# Tuning a three-helix minibinder against a zinc ribbon protein

The target was a ChsH2 rubredoxin-like zinc ribbon domain-containing protein from Metallosphaera, and the binder was a 94-residue minibinder.

Target sequence: MESFREGKVPYLHCLNCKRNFFYPRDRCPNCHSSSLEVRVSSGKGKVFSVTEFQGKVYAIIEMEEGFRLYANVLDKVEIGEEVIAVKGDGRPNFKRVSKP

Starting binder: SIYEFILEYYKNVVEEFKEFKENNPEEIKKKMSKEMAEYLIEEFKEFKEFFKELLEEAKKDGNDPASIKMYEEYIEMAEDVIEFLEEILKEKEA

This is the structural model for those sequences.
Amino acid sequence: MESFREGKVPYLHCLNCKRNFFYPRDRCPNCHSSSLEVRVSSGKGKVFSVTEFQGKVYAIIEMEEGFRLYANVLDKVEIGEEVIAVKGDGRPNFKRVSKP
Amino acid sequence: SIYEFILEYYKNVVEEFKEFKENNPEEIKKKMSKEMAEYLIEEFKEFKEFFKELLEEAKKDGNDPASIKMYEEYIEMAEDVIEFLEEILKEKEA
């Protein structure tokens, strides 16, 4: 099953120190434990940085789980706005969560 | 797998930055935020270190030239992106 292509964002959770990180490693970068678990993010995050270039929005998203990633946002957004992961092309995209 | 997802993700980002560099390098340098460039530099440094570890293990095994070539290519791609991003940062600090 290719659940990651449906807009889901995978990550690694360290079972020892409880930290989360995005890229694969065999040991936690913080505590060096090999006890790691693949999880799927809620997809919720906040805009940490944003660049608009040639009509597209590029952002660093700080995910609810505490790790960051680079992705497109399908809406115009400002730093601090809430976004949610959606299906993208080759990587996740994000869209603005408009509700208070 | 998470490995295949991450490889596709980084390959996609690298190809995007090669296109930025080839087609509109000065516009992207002007418009890219400093924080984005800093983040991506650190991300591609981690990506590079990950593949250096895999490359060293493949060389110890001695008999997997396809994996060695693939790891070397990913390391080069990461280095090219890092160099471009470092140029961007220098222009932000000038």

The binder's first helix ran from target P10, F22 and P24 toward R91, Y70 and Y58. Its second helix leaned on target F53. Its third crossed the strands carrying target F48, I60 and R68 and continued to the loop at Y23 to R25.

All structures and binding effects here were computed, not measured. Mutations always refer to the binder, and the starting design served as the first lead.

## 1. N24I

N24I left predicted affinity about the same. In the loop after the first helix, asparagine had rested on target F53, whereas isoleucine lay against Q54. Binder K31 picked up F53, so the contacts were reshuffled, and the current lead stayed.

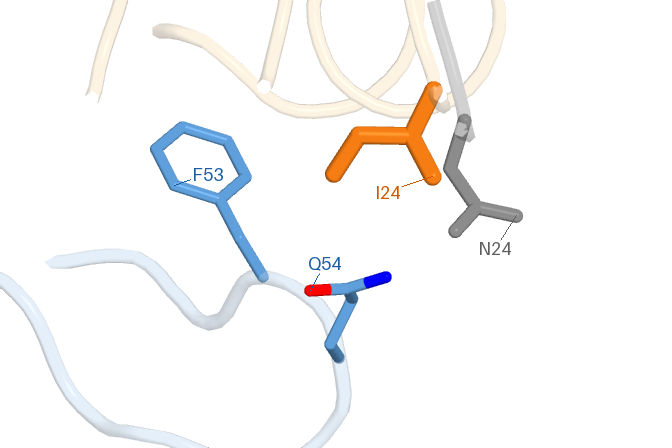
N24I beside target F53 and Q54, with the old side chain in gray, the new one in orange and target residues in blue. Each close-up shows one of several predicted models, with close polar atoms joined by dashes; some don't hold up in repeat predictions, and the text doesn't count them.

## 2. E8Q, N12D, E27S, K31P

With E8Q, N12D, E27S and K31P, the design was predicted to bind worse. Binder Q8 lost the salt bridge to target R5, and D12 lost the hydrogen bond to R91. In the second helix, the small S27 only grazed target F53, although P31 settled against T51 and F53. The lost polar bonds may have mattered, as may proline's tendency to disrupt helices.

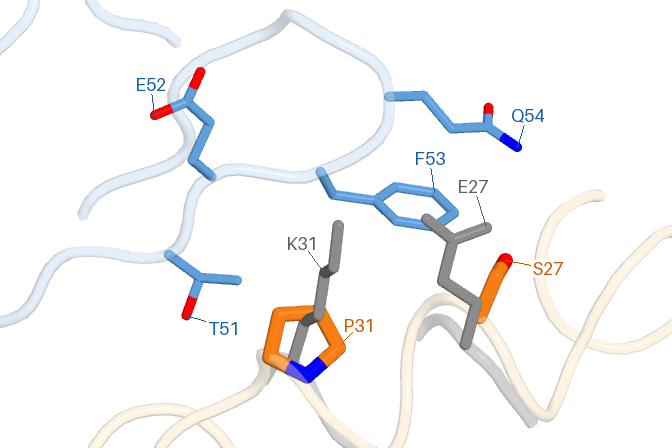
K31P and E27S near target T51, E52, F53 and Q54.

## 3. I28V

I28V made no clear difference to predicted binding and was not kept. Valine is one carbon smaller than isoleucine but still reached target F53 from the second helix, suggesting some freedom in size here.

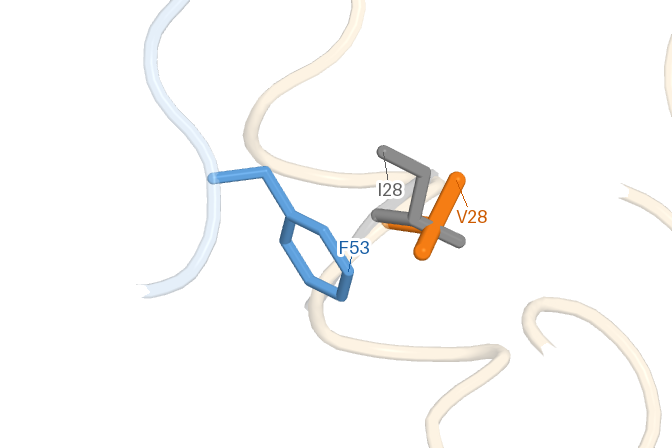
I28V next to target F53.

## 4. Y3T, E8V, I28V, Y39E

The predicted effect of Y3T, E8V, I28V and Y39E was roughly neutral. Binder T3 let go of target P24, while V8 traded a salt bridge for packing against F4 and G90. In the third helix, binder E39 paired with the charge of target R68, whose backbone the tyrosine had bonded to. Gains and losses may have cancelled.

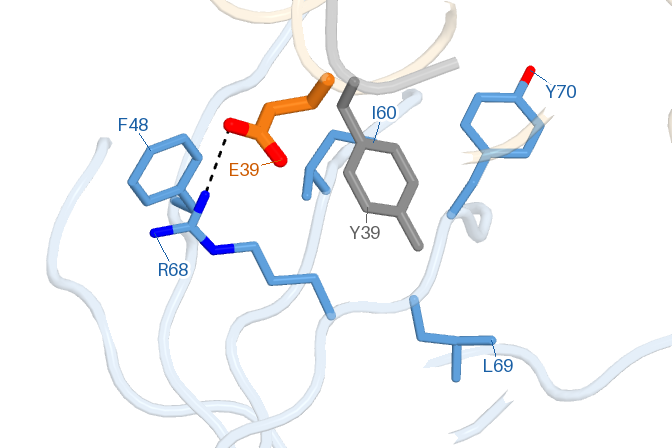
Y39E among target F48, I60, R68, L69 and Y70.

## 5. Y3F, I6L, E35D, F50L

Y3F, I6L, E35D and F50L were predicted to bind about as well as the current lead. Binder F3 and L50 drew back from target P24, and the shorter D35 hardly reached F48. Binder L6 kept P24 covered while exchanging F22 for Y23, which may have cushioned those losses.

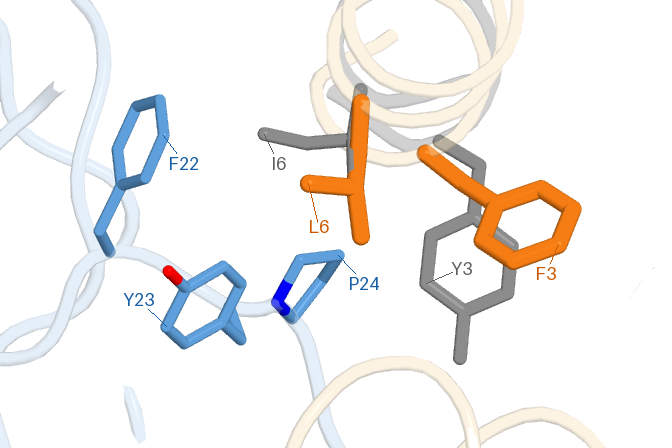
I6L and Y3F by target F22, Y23 and P24.

## 6. F5I, I28W, K31N, M32Y

Predicted affinity again held level with F5I, I28W, K31N and M32Y. Binder I5 kept target F4 and P10 but lost F22 and P92, and the bulky W28 stayed on F53. Binder N31 bonded to target T51 through backbone, and Y32 gained a hydrogen bond to Y70 as binder E16 lost its own. The starting design remained the current lead.

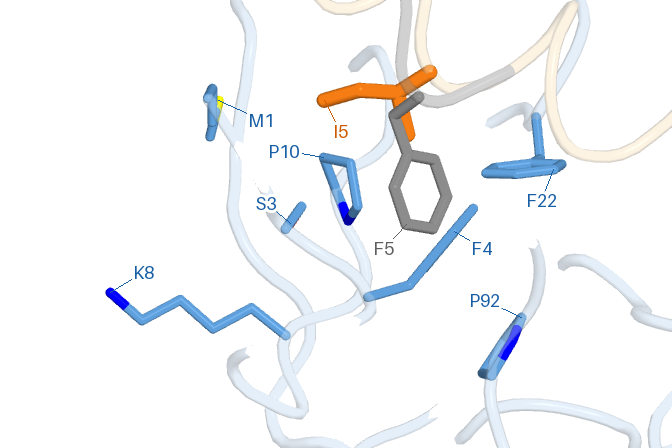
F5I with target M1, F4, P10, F22 and P92.

## 7. Y9E, M32F, M36W, F50L

Together, Y9E, M32F, M36W and F50L were expected to hurt. Binder Y9 had packed against target F22 and R91 and bonded to the Y70 backbone; glutamate offered only a salt bridge to R91. Binder M36 had spread across the target strands, whereas the rigid tryptophan held just I60 and Y70. New packing by binder F32 apparently did not compensate, though no single mutation could be blamed.

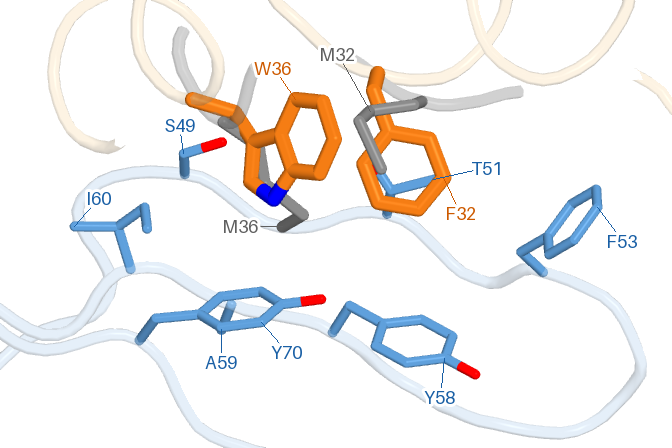
M36W and M32F facing target T51, F53, Y58, I60 and Y70.

## 8. E43M

E43M was predicted to strengthen binding. The glutamate in the third helix had only brushed target Y23, while methionine packed against it. A flexible, nonpolar side chain probably suited that aromatic ring better than a charge that prefers water. Binder Y9 also gained contact with target F4, L69 and P92. This variant became the current lead.

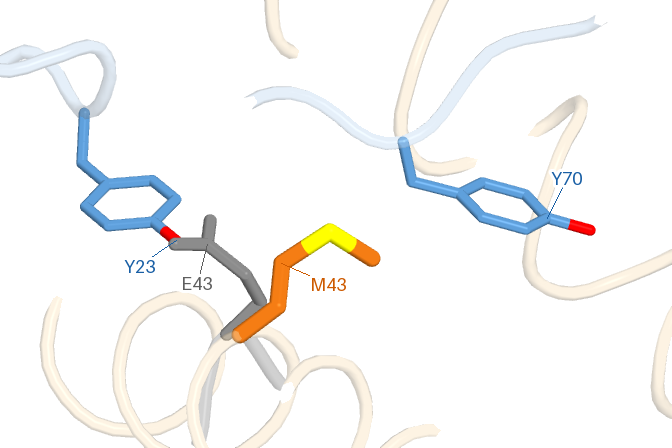
E43M near target Y23 and Y70.

## 9. E16I

E16I lowered predicted affinity. From the first helix, the glutamate had hydrogen-bonded to target Y58 and Y70 and formed a salt bridge with R91. Isoleucine still touched Y58 and R91 but could make none of those bonds, the likely source of the cost.

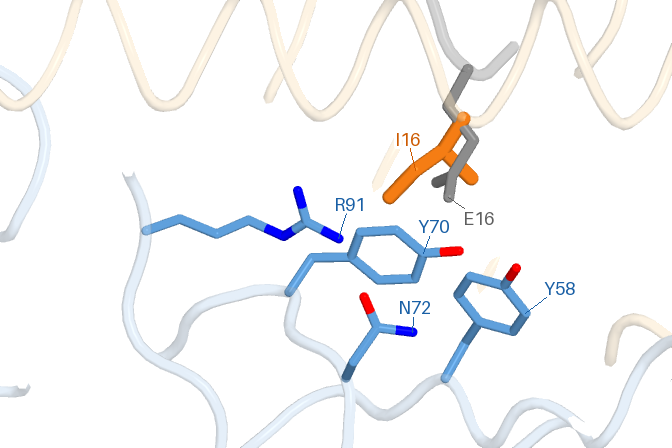
E16I among target Y58, Y70, N72 and R91.

## 10. I2M, E27R, K31P, Y39L

For I2M, E27R, K31P and Y39L, the predicted effect was negative. Binder M2 lost target L12, and L39 gave up R68 and Y70 while gaining F48. Binder R27 kept target F53, but P31 slipped off it toward T51. Both variants carrying K31P fared worse, which cast suspicion on the proline without isolating it.

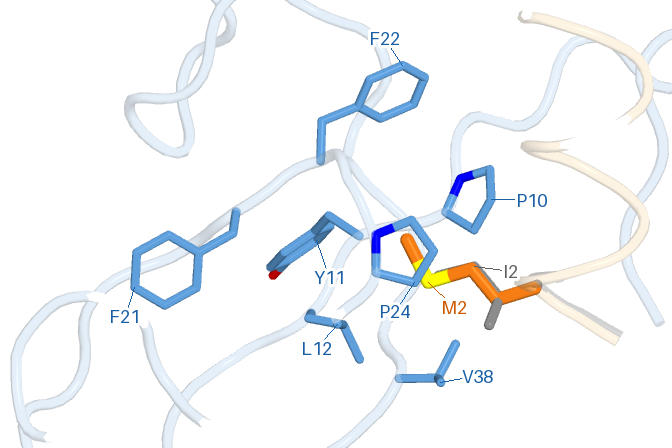
I2M against target P10, Y11, L12 and V38.

## 11. E16L

E16L was predicted to weaken binding. Leucine packed against target Y58 and Y70 but supplied neither hydrogen bonds nor a charge for R91. Since leucine suits helices well and still shared isoleucine's fate, missing polar chemistry looked like the better explanation than shape.

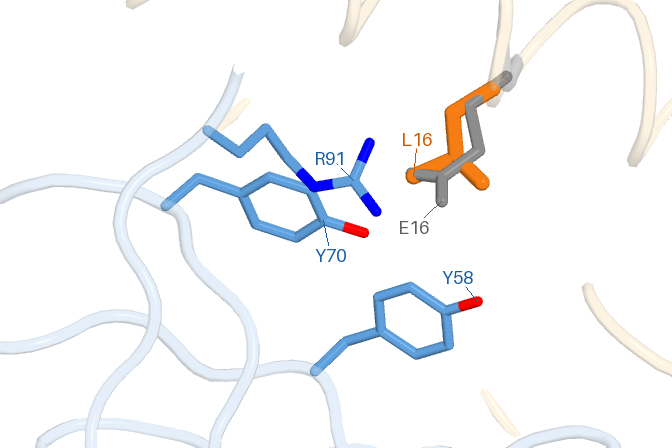
E16L beside target Y58, Y70 and R91.

## 12. F5Y, N12H, I28F, M36V

The combination of F5Y, N12H, I28F and M36V was predicted to bind worse. Binder Y5 lost target F22, H12 bonded to the D89 backbone in place of R91, and F28 stayed on F53. The short V36 no longer reached target Y58 or A59. Any of these changes could have contributed.

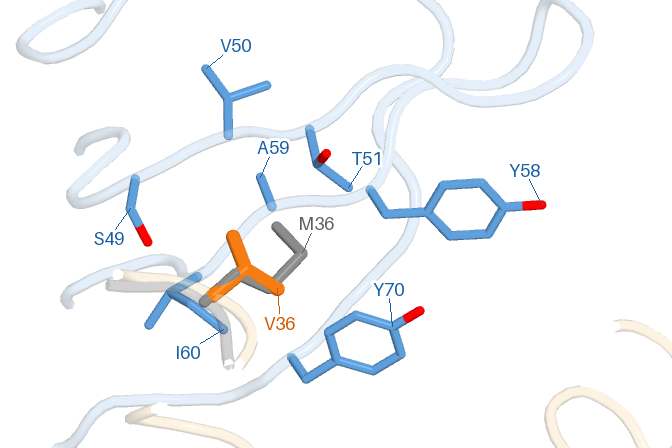
M36V over target S49, V50, Y58, A59, I60 and Y70.

## 13. F5A, E8D, E16N, E27I

F5A, E8D, E16N and E27I left predicted binding essentially unchanged, and the current lead stood. Binder A5 and D8 lost most of their packing around target F4, and the contacts did not explain why this was tolerated. Binder I27 stayed on target F53. N16 lost the salt bridge yet kept a hydrogen bond to target Y70, hinting that polarity mattered more than charge there.

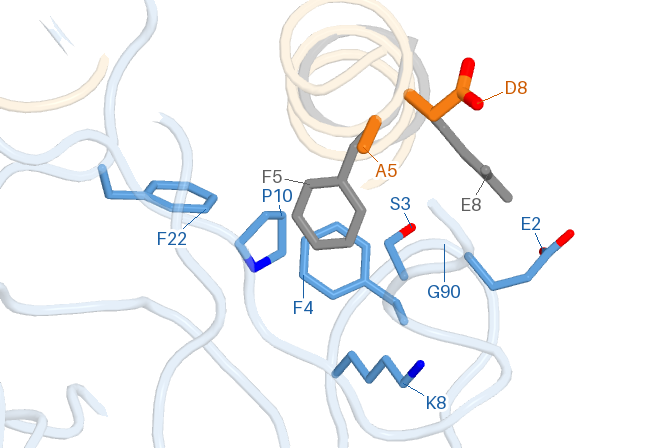
F5A and E8D near target F4, P10, F22 and G90.

## 14. Y9F

Y9F had little predicted effect and was not adopted. Removing the hydroxyl ended the hydrogen bond to the target Y70 backbone, but the ring remained against F4, R91 and P92 and shifted onto Y23 and Y70. The ring therefore seemed to be the more useful part of this side chain.

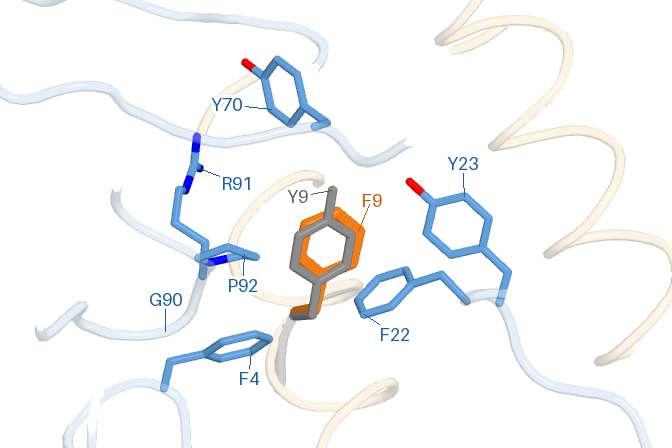
Y9F surrounded by target F4, F22, Y23, Y70, R91 and P92.

## 15. E35R, Y39N, E46K, F50L

Predicted affinity was higher with E35R, Y39N, E46K and F50L, all in the third helix. Where glutamate had made only glancing contact, the long binder R35 lay along target F48 and S49 and bonded to the F48 backbone. The compact N39 left target R68 for a hydrogen bond to S49. Binder K46 swapped the salt bridge with target R25 for packing on Y23, and L50 stayed against P24.

A closer fit along the F48 strand was a plausible explanation, although the mutations were not separated. All four entered the current lead.

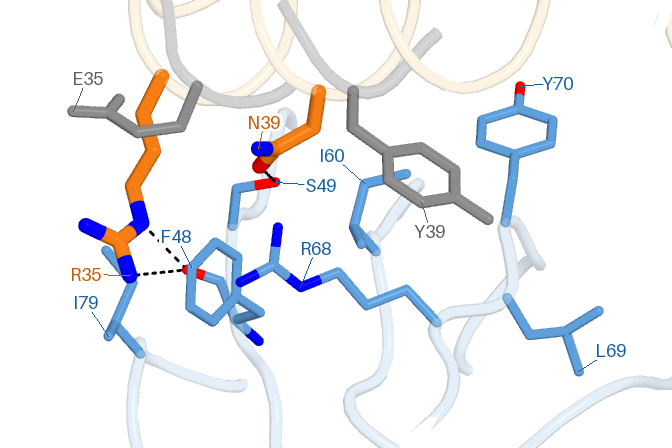
Y39N and E35R near target F48, S49, I60, R68 and I79.

## 16. F5Y, F20L, N24Y, M36L

F5Y, F20L, N24Y and M36L were expected to help, and all were kept. Binder Y5 retained target F4, P10 and F22 and added a hydrogen bond to the K8 backbone. Binder L20 preserved contact with target F53 and Y58, while Y24 packed against F53 and Q54. Unlike the earlier valine and tryptophan, L36 reached target Y58 and A59.

Binder E16 also gained a salt bridge with target K56 and a hydrogen bond to N72. F5Y had already appeared in a variant that fared worse, so the credit belonged to the set.

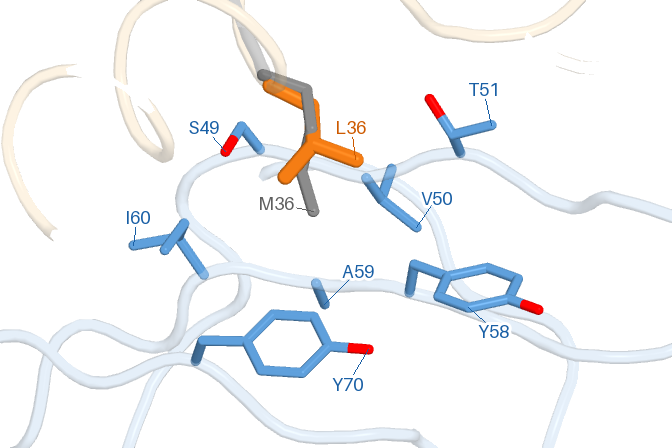
M36L against target S49, T51, Y58 and A59.

## The final design

Variant 16 was the best overall and was predicted to bind far better than the start, with a confidently modelled interface. It carried F5Y, F20L, N24Y, E35R, M36L, Y39N, E43M, E46K and F50L.

Final binder: SIYEYILEYYKNVVEEFKELKENYPEEIKKKMSKRLAENLIEMFKKFKELFKELLEEAKKDGNDPASIKMYEEYIEMAEDVIEFLEEILKEKEA

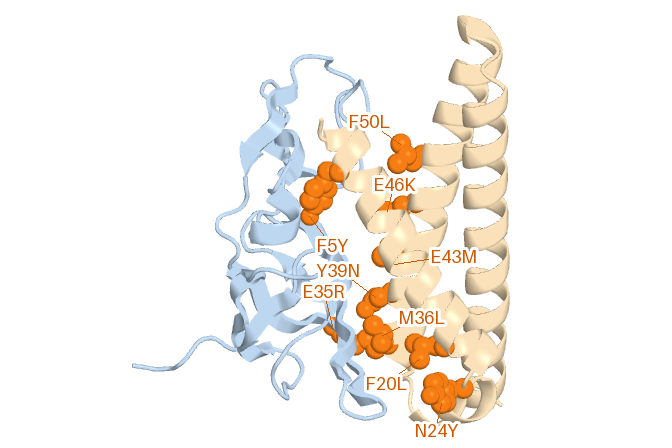
The final complex, with the target in pale blue, the binder in pale orange and side chains that differ from the start as orange spheres.

## What this target wants

The clearest lessons came from single mutations. The predictions favored a hydrogen-bonding side chain at binder position 16, with glutamate addressing target Y70, N72, K56 and R91. They favored methionine over glutamate at position 43, near target Y23 and Y70. Either tyrosine or phenylalanine served at position 9, and either isoleucine or valine at 28, part of the tolerant patch around target F53.

Evidence from combined mutations was softer. It favored arginine at binder position 35 and asparagine at 39 along target F48 and S49, leucine or methionine at 36, and retaining N12 beside target R91. Binder I2, Y5, I6 and L50 supplied packing across target P10, F22 and P24.

The predictions argued most directly against isoleucine or leucine at binder position 16. Proline at 31, glutamate at 9, and valine or tryptophan at 36 also deserved caution, having appeared only in variants predicted to bind worse.